# Antibody Fv mutations against a MazG domain protein

The target is the NTP pyrophosphohydrolase MazG putative catalytic core domain-containing protein from Pseudomonadota.

Target sequence: MTDPKFIELIEAATKEAEKAMLKFPQPNYVLLKIAEEAGEVVKEGVHCSEGRGDYKNLKTEITQVIAMLYRLHQEGDQTIGLEPIKNF

Starting Fv, with heavy (H:) and light (L:) chains each numbered sequentially: VH: EVQLVQSGAEVKKPGESLKISCQAFGYTSEYHIDEWIRQMPGQGLEWIGLIVPLLSLTNYNENFKGQATLSADKSSSTAYLQWSSLKASDTAMYFCARSELDDRRGPVFQYWGQGTMVTVSS VL: DVVMTQTPLSLPVTPGEPASISCTSGQSVQSKYGVNFLHWYLQKPGQSPKLLIYKASNRDSGVPDRFSGSGSGTDFTLKISRVEAEDVGVYFCSQSIKPPRTFGQGTKLEIK

A model of the two together, with the target as the first chain:
């Protein structure tokens, strides 16, 4: 059975992604946004490992990356012609 | 606050090749899309294609596949348009444009270079 | 390709009077969520184009409020409530709903 805390995180990320899909519809940035959010996870992770970060912020950044990955799965990236991943 | 500076005007003969540059200055982001548009006298604007330098990804207008090649040098923040075997009908003002990551605006031609005039005459 | 058609192609205007430019697309530029991927650019004499309006009706930063955009689907309008001398140039509509990006022919606004 998957960790209930991780299931909760996935559900929050999915809801956030669905809001973004309505508010900022395709064509837009998907792959570039994934890259940017992943960088924020790394940056905040390094800050936490150095004792100067905030684990709450790190969790938020993780949620944002998952939201964008869900969005890639559902929509692909229409600016560059990348098909929804769910179709495969 | 991003300024795009293009290389200077060129006079070419049919059959020659072209390489024009577009260098970004100011407070720039690596999360951007660069696009190329040409403006022909009396025919308006034509989209040539785009490059996403971070991803090393290009997408071309079908009309220009095999003629236009887009590339970028991330270390110098410079995009390039190369054009093989120029024709007189390729005489135009060539623009680079950039969009930086902004979910609200999306990919639009946010910043434009000053243009590079290319004259191809027999 | 999505064909964009502008009217008029030439628009002489007396300063202080309104101006209106039409842009029609050959197929819808509206997403399934109702957002119109239609943008307006102004190319002043001797300059590069500059973004005025994005997504049909949103003014870009620094664009005077005398400029407004409207329309949906296939029919769009750019209005200037009171033309000023600095508004002279060529106005282009452009779509970004599907590649290749395409432009209207341009509308040359000039002072008569």
């Amino acid at each position: 059975m998957t960790d209930p805390k991780f299931i909760e995180l996935i559900e929050a990320a999915t809801k956030e992604a669905e809001k973004a899909m309505l508010k900022f519809p395709q064509p837009n940035y998907v792959l570039l946004k994934i890259a940017e959010e992943a960088g924020e996870v790394v940056k905040e992770g390094v800050h936490c490992s150095e004792g100067r970060g905030d684990y709450k912020n790190l969790k938020t950044e993780i949620t944002q990356v998952i939201a964008m990955l869900y969005r890639l799965h559902q929509e692909g990236d229409q600016t560059i012609g990348l098909e929804p991943i769910k179709n495969f | 606050e991003v300024q795009l500076v293009q290389s200077g005007a060129e006079v070419k003969k049919p059959g020659e090749s072209l390489k024009i540059s577009c260098q970004a200055f100011g407070y720039t982001s690596e999360y951007h899309i660069d696009e190329w548009i040409r403006q022909m006298p009396g025919q308006g604007l034509e989209w040539i294609g785009l490059i996403v330098p971070l991803l090393s990804l290009t997408n071309y207008n079908e009309n220009f596949k095999g003629q236009a090649t887009l590339s970028a040098d991330k270390s110098s923040s410079t995009a390039y348009l190369q054009w093989s075997s120029l024709k007189a009908s390729d005489t135009a003002m060539y623009f680079c444009a950039r969009s930086e990551l902004d979910d609200r605006r999306g990919p639009v031609f946010q910043y434009w270079g000053q243009g590079t005039m290319v004259t191809v005459s027999s | 390709d999505v064909v964009m058609t502008q009217t008029p192609l030439s628009l002489p205007v007396t300063p202080g009077e309104p101006a209106s430019i039409s842009c029609t697309s050959g197929q819808s530029v509206q997403s399934k969520y109702g957002v119109n991927f239609l943008h307006w650019y102004l190319q002043k004499p001797g300059q590069s184009p500059k973004l005025l309006i994005y997504k049909a009706s949103n003014r870009d930063s620094g664009v005077p409020d005398r400029f407004s955009g409207s329309g949906s689907g296939t029919d769009f309008t750019l209005k200037i409530s009171r033309v000023e001398a600095e508004d002279v140039g060529v106005y282009f509509c452009s779509q970004s709903i599907k590649p290749p990006r395409t432009f209207g022919q341009g509308t040359k606004l000039e002072i008569k």

All structures and binding outcomes here are computed, not measured.

Trial 1. The thing to know about H:L55F, H:G106D, L:F37Y and L:I97M is that together they are predicted to greatly weaken the interaction. In the starting design, the first incumbent, H:Leu55 packs against target Leu31, H:Gly106 makes a backbone hydrogen bond to target Tyr29, L:Phe37 covers target Pro25 to Pro27, and L:Ile97 grazes that last proline. The mutant cannot be placed reliably, so the cause is unresolved.

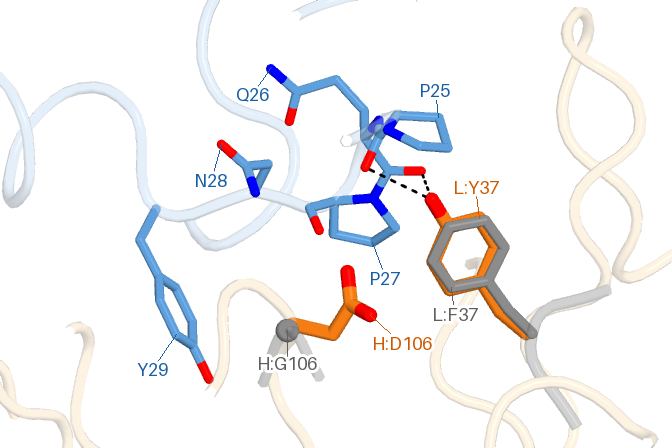
L:F37Y and H:G106D beside target Pro25 to Tyr29, with old side chains gray, new ones orange and target residues blue. These views use one predicted model apiece and draw its polar contacts as dashes; a bond that most other predictions lack is treated as absent in the text.

Trial 2. When H:L55N, H:N59D, H:L101E and H:R104H are modeled, the complex is strongly destabilized. In the incumbent, H:Leu101 lies against target Tyr29, Leu32, Lys33 and Glu36, while H:Asn59 and H:Arg104 make only glancing contact. No dependable pose emerges, but replacing the packing leucines with polar or charged residues plausibly costs hydrophobic contact.

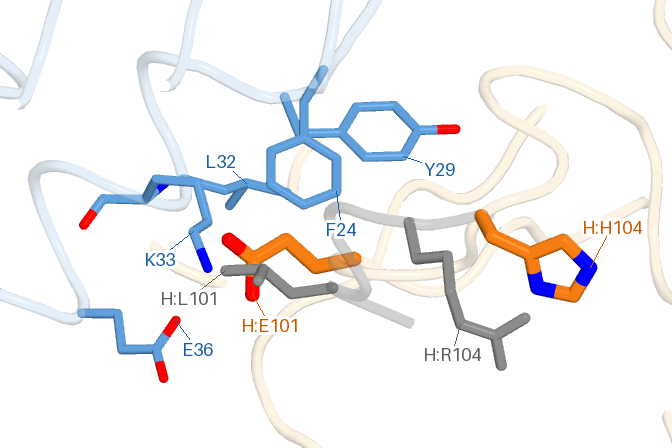
H:L101E and H:R104H with target Phe24, Tyr29, Leu32, Lys33 and Glu36.

Trial 3. Computationally, the binder carrying H:V52T, H:L54V, H:F109L and L:F37Y binds unfavorably compared with the incumbent. H:Val52 and H:Leu54 rest on target Leu32, whereas the threonine loses contact and the shorter valine hardly reaches. Neither H:Phe109 nor H:Leu109 engages the target. L:Tyr37 adds hydrogen bonds to the backbone of target Pro25 and Gln26, apparently too little to offset the lost packing and the loss of CDR-H3 backbone bonds to target Asn28 and Tyr29.

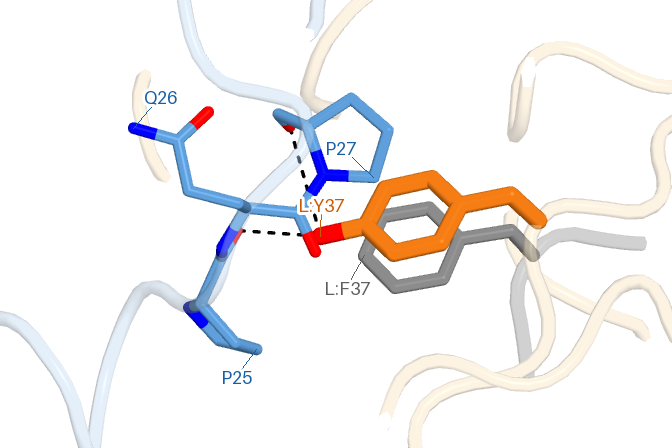
L:F37Y with target Pro25, Gln26 and Pro27.

Trial 4. It seems that H:V52F, when placed in the incumbent, is highly unfavorable to predicted binding. The valine in CDR-H2 sits against target Leu32, and the mutant has no trustworthy pose. An aromatic ring may be too bulky to fit here without disturbing its surroundings.

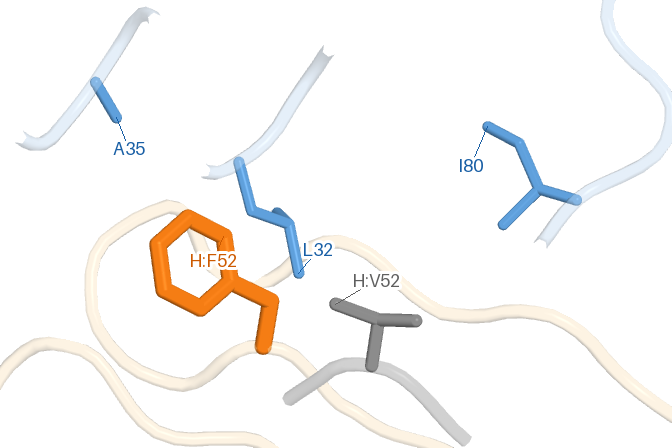
H:V52F with target Leu32, Ala35 and Ile80.

Trial 5. H:L57F in the binder: likely a better binder than the incumbent, by prediction. Both leucine and phenylalanine pack against target Ile80, and the ring may cover that nonpolar side chain more fully. The contacts alone do not explain the gain, since H:Ile33 loses its packing with target Leu32 and H:Pro107 with target Thr79. The mutation is carried forward.

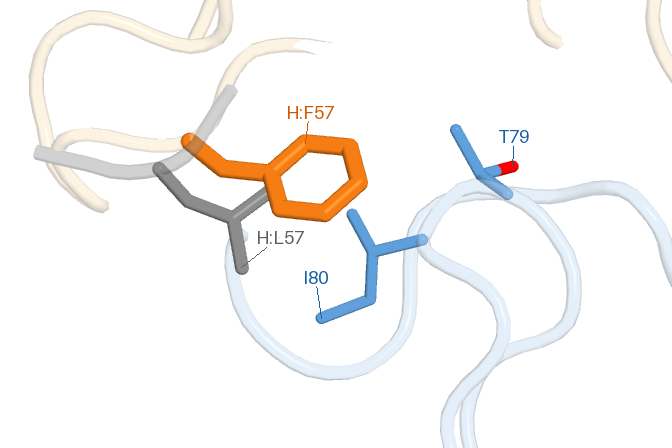
H:L57F with target Thr79 and Ile80.

Trial 6. The L:S96R mutant is expected to bind less avidly than the incumbent. The CDR-L3 serine only brushes target Pro27, and arginine adds just a faint contact with target Thr79. A large charged group without an evident partner may be costly here.

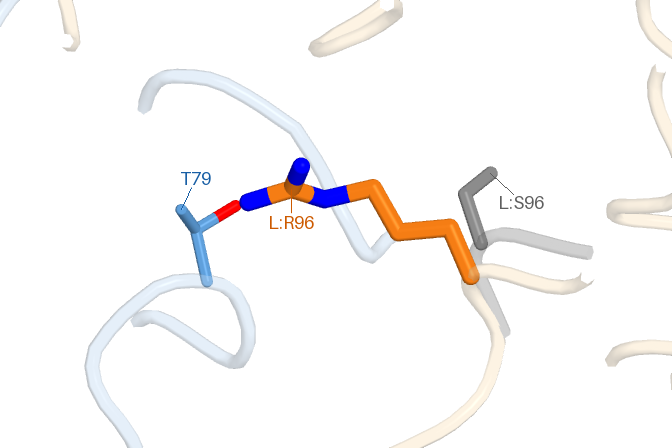
L:S96R with target Thr79.

Trial 7. The thing to know about H:L55T with H:R104S is that the pair sharply weakens the predicted interaction. In the incumbent, H:Leu55 contacts target Leu31 and Ile80, and H:Arg104 leans on target Phe24 near the like-charged target Lys23. The mutant's placement is uncertain, but lost packing may outweigh any relief from repulsion.

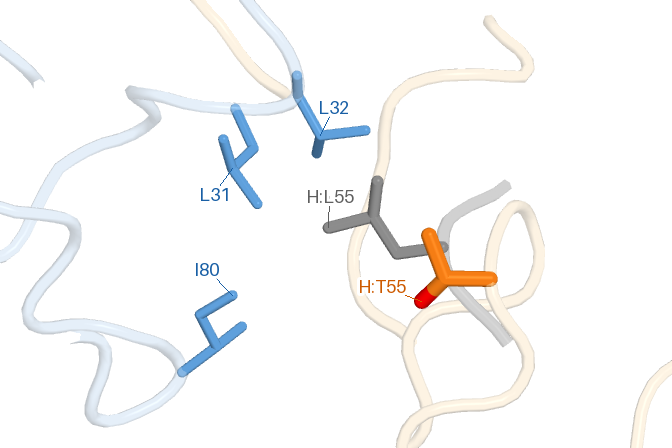
H:L55T, with the variant laid onto the earlier design's pose, beside target Leu31, Leu32 and Ile80.

Trial 8. When H:L101F, H:D102Y, L:S31I and L:S96V are modeled, the complex is severely destabilized. H:Asp102, L:Ser31 and L:Ser96 only skim the target loop from Pro25 to Tyr29, whereas H:Leu101 is well packed between target Tyr29 and the following helix. Every replacement is larger, so crowding is possible, though there is no reliable pose to confirm it.

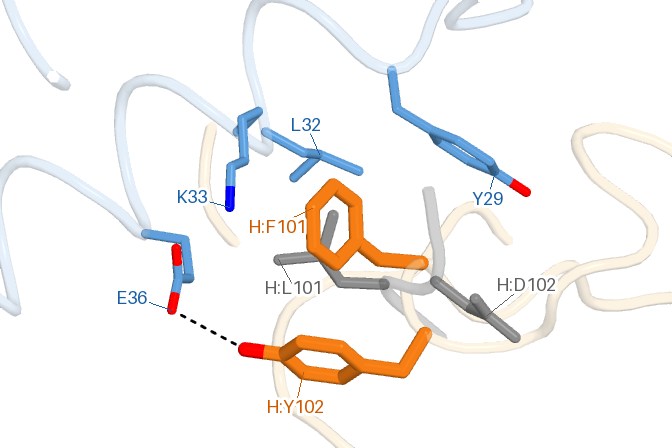
H:L101F and H:D102Y with target Tyr29, Leu32, Lys33 and Glu36.

Trial 9. Computationally, the binder carrying H:H32I binds less favorably than the incumbent. Either side chain scarcely meets target Leu32, so the effect looks indirect. H:Ile33 and L:Ile97 gain packing, but H:Ser99 loses its hydrogen bond to target Tyr29, and target Asn28 loses both the backbone bond from H:Asp103 and its packing with H:Pro107.

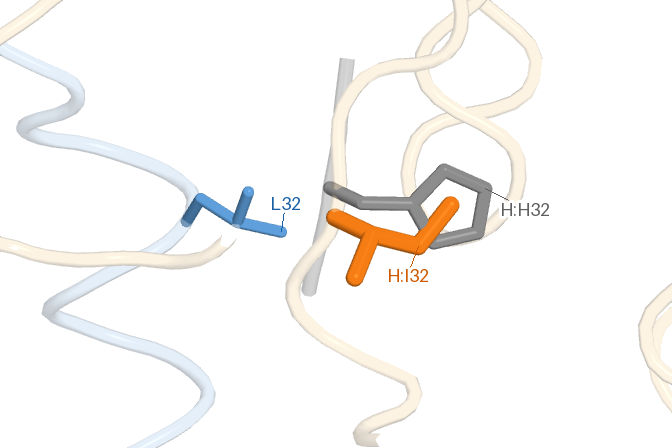
H:H32I with target Leu32.

Trial 10. It seems that H:Y31K, H:F57I, H:D103Y and H:P107M, placed together in the incumbent, are very unfavorable to computed binding. H:Lys31 trades target Ala35 for Leu32 while keeping Glu36, and H:Ile57 stays on target Ile80. H:Tyr103 packs more broadly but gives up the salt bridge to target Lys33. H:Met107 meets target Thr79 in place of Asn28 and Tyr29, and the H:Ser99 bond to that tyrosine disappears. A new bond from H:Asn59 to the backbone of target Ile80 apparently does not compensate.

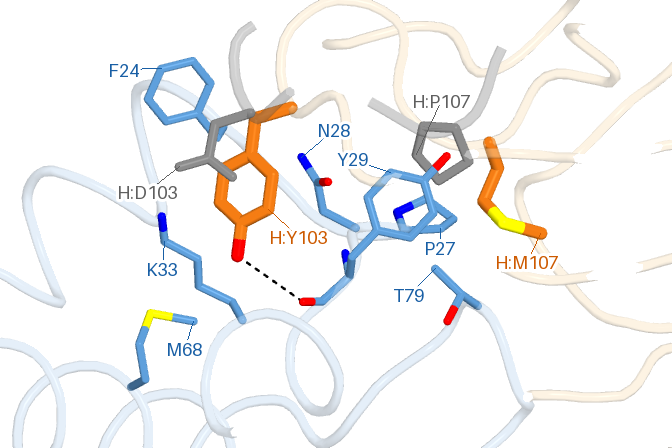
H:D103Y and H:P107M with target residues including Phe24, Asn28, Tyr29, Lys33 and Thr79.

Trial 11. H:H32F, H:I33W, H:V52W and L:S31R in the binder: predicted to be a far poorer binder than the incumbent. H:Phe32 remains marginal, but H:Trp33 adds target Leu32 and Thr79, H:Trp52 adds target Leu31 and Ile80, and L:Arg31 hydrogen-bonds to target Gln78. Meanwhile H:Ser99, H:Asp103 and H:Gly106 lose their hydrogen bonds to the target's Asn28–Tyr29 segment. The added bulk may win new contacts by pushing CDR-H3 out of position.

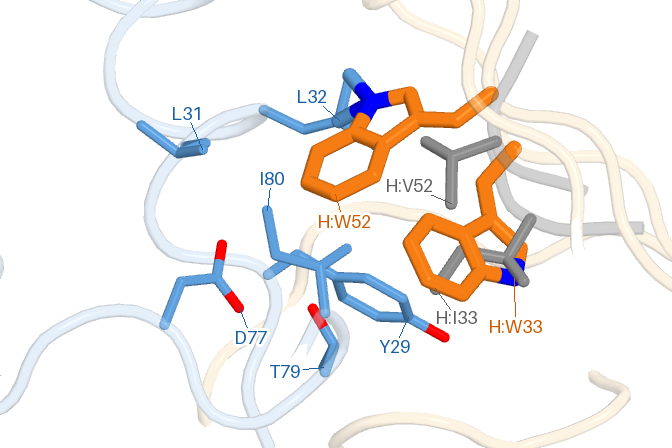
H:I33W and H:V52W with target residues including Tyr29, Leu31, Leu32, Thr79 and Ile80.

Trial 12. The mutant with H:I33T, H:F57L, H:F109L and L:F37Y is expected to bind much less avidly than the incumbent. It alters H:Ile33 on target Tyr29 and L:Phe37 on target Pro25 to Pro27, and removes the ring facing target Ile80. Reversing trial 5 probably contributes, but without a credible pose the effects cannot be separated.

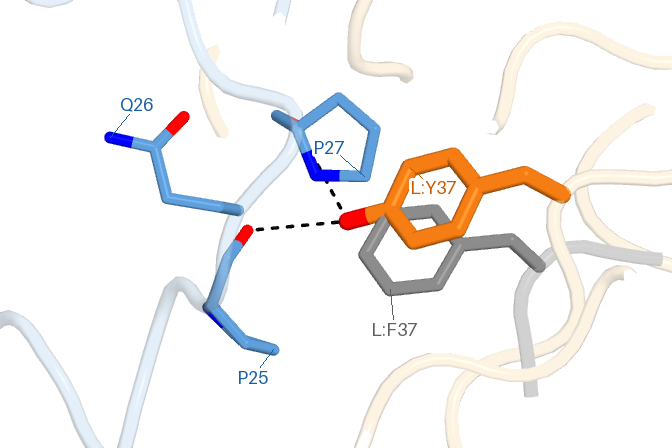
L:F37Y beside target Pro25, Gln26 and Pro27.

Trial 13. The thing to know about H:I33S with H:D103L is that the pair strengthens the predicted interaction. H:Ser33 still meets target Tyr29, and H:Ser99 now packs there too, although the H:Gly106 bond goes. H:Leu103 forfeits the salt bridge, keeps the backbone bond to target Asn28, and lies against target Phe24, Asn28, Lys33 and Met68. Leucine may suit the methionine and the lysine's aliphatic stem better than a carboxylate does, though neither mutation is tested alone. Both are carried forward.

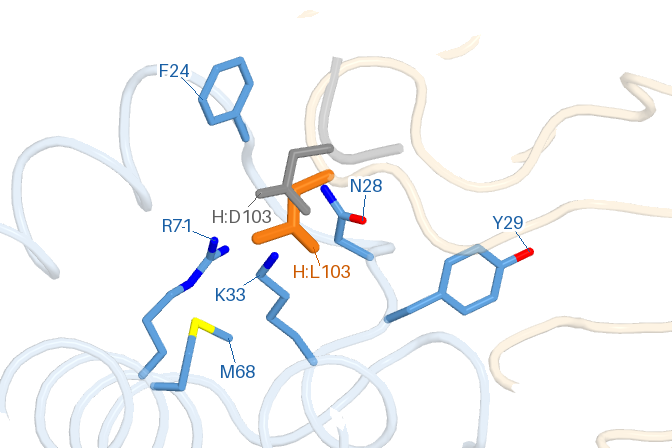
H:D103L with target Phe24, Asn28, Tyr29, Lys33, Met68 and Arg71.

Trial 14. When H:E30I, H:F109L, L:Y33P and L:D60E are modeled, the complex is stabilized. Of the old residues, only L:Tyr33 has steady contacts, with target Met21, Leu22 and Pro25, and none of the new ones has any. However, L:Ser31 gains a hydrogen bond to the backbone of target Gln26, and L:Lys32 takes over from L:Phe37 on target Pro25. Proline may reshape CDR-L1, but its share of the gain is unknown. All four mutations enter the incumbent.

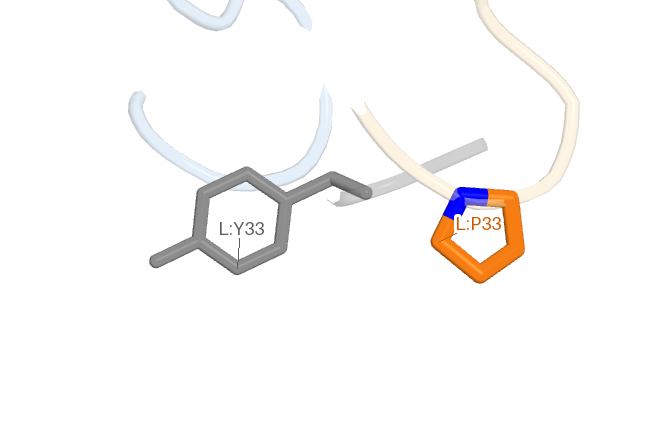
L:Y33P, with the old binder laid onto the new pose and no target residue near enough to draw.

Trial 15. Computationally, the binder carrying H:Y31F and H:L103D binds unfavorably compared with the incumbent. H:Phe31 keeps target Ala35 and Glu36 and adds Leu32. H:Asp103 touches target Phe24 and retains its backbone bond, but loses the leucine's packing with target Asn28, Lys33 and Met68 without restoring the salt bridge. H:Leu55 also leaves target Ile80. This fits a preference for H:Leu103, though removing the H:Tyr31 hydroxyl may matter too.

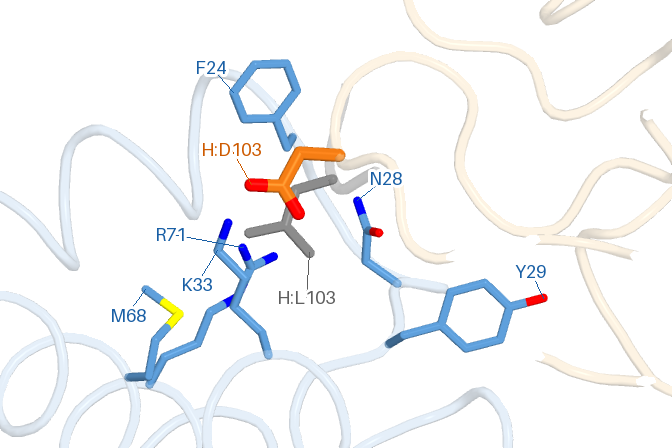
H:L103D with target Phe24, Asn28, Tyr29, Lys33, Met68 and Arg71.

The best design overall comes from trial 14 and is predicted to bind far better than the start, with a confidently modeled interface. It carries H:E30I, H:I33S, H:L57F, H:D103L, H:F109L, L:Y33P and L:D60E.

Final sequence: VH: EVQLVQSGAEVKKPGESLKISCQAFGYTSIYHSDEWIRQMPGQGLEWIGLIVPLLSFTNYNENFKGQATLSADKSSSTAYLQWSSLKASDTAMYFCARSELDLRRGPVLQYWGQGTMVTVSS VL: DVVMTQTPLSLPVTPGEPASISCTSGQSVQSKPGVNFLHWYLQKPGQSPKLLIYKASNRESGVPDRFSGSGSGTDFTLKISRVEAEDVGVYFCSQSIKPPRTFGQGTKLEIK

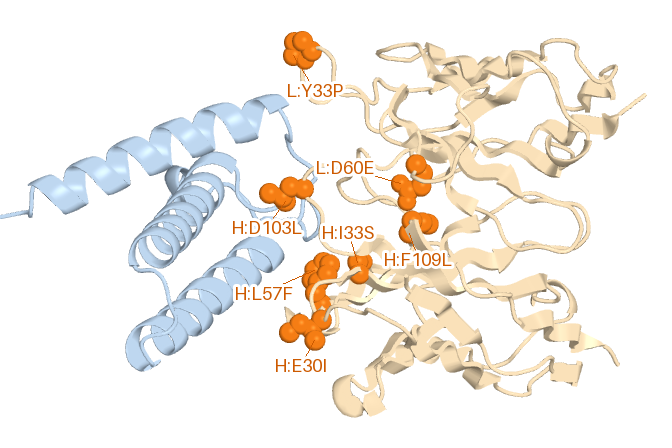
The whole final complex, with the target pale blue, the binder pale orange and side chains that differ from the start as orange spheres.

The predictions favor a closely fitted nonpolar surface against target Leu31, Leu32 and Ile80: compact H:Val52, aliphatic H:Leu54 and H:Leu55, and aromatic H:Phe57. Along the target helix, they favor keeping H:Tyr31 on Ala35 and Glu36 and H:Leu101 across Leu32, Lys33 and Glu36, with H:Leu103 reaching target Met68.

Around target Tyr29, the favored side chains are small: H:Ser33, H:Ser99 and H:Pro107. The hydrogen bonds from H:Ser99 to that tyrosine and from the H:Leu103 backbone to target Asn28 look worth preserving, since they are lost only in designs that fare worse. Target Pro25 to Pro27 is held by polar L:Ser31 and by packing from L:Lys32, L:Val35, L:Phe37 and L:Ile97.

The predictions disfavor an aromatic replacement for H:Val52, isoleucine for H:His32 and arginine for L:Ser96. On weaker evidence from combined mutations, they also disfavor polar replacements for H:Leu55 or H:Leu101, and extra bulk that gains contacts at the expense of CDR-H3's hold on target Asn28 and Tyr29.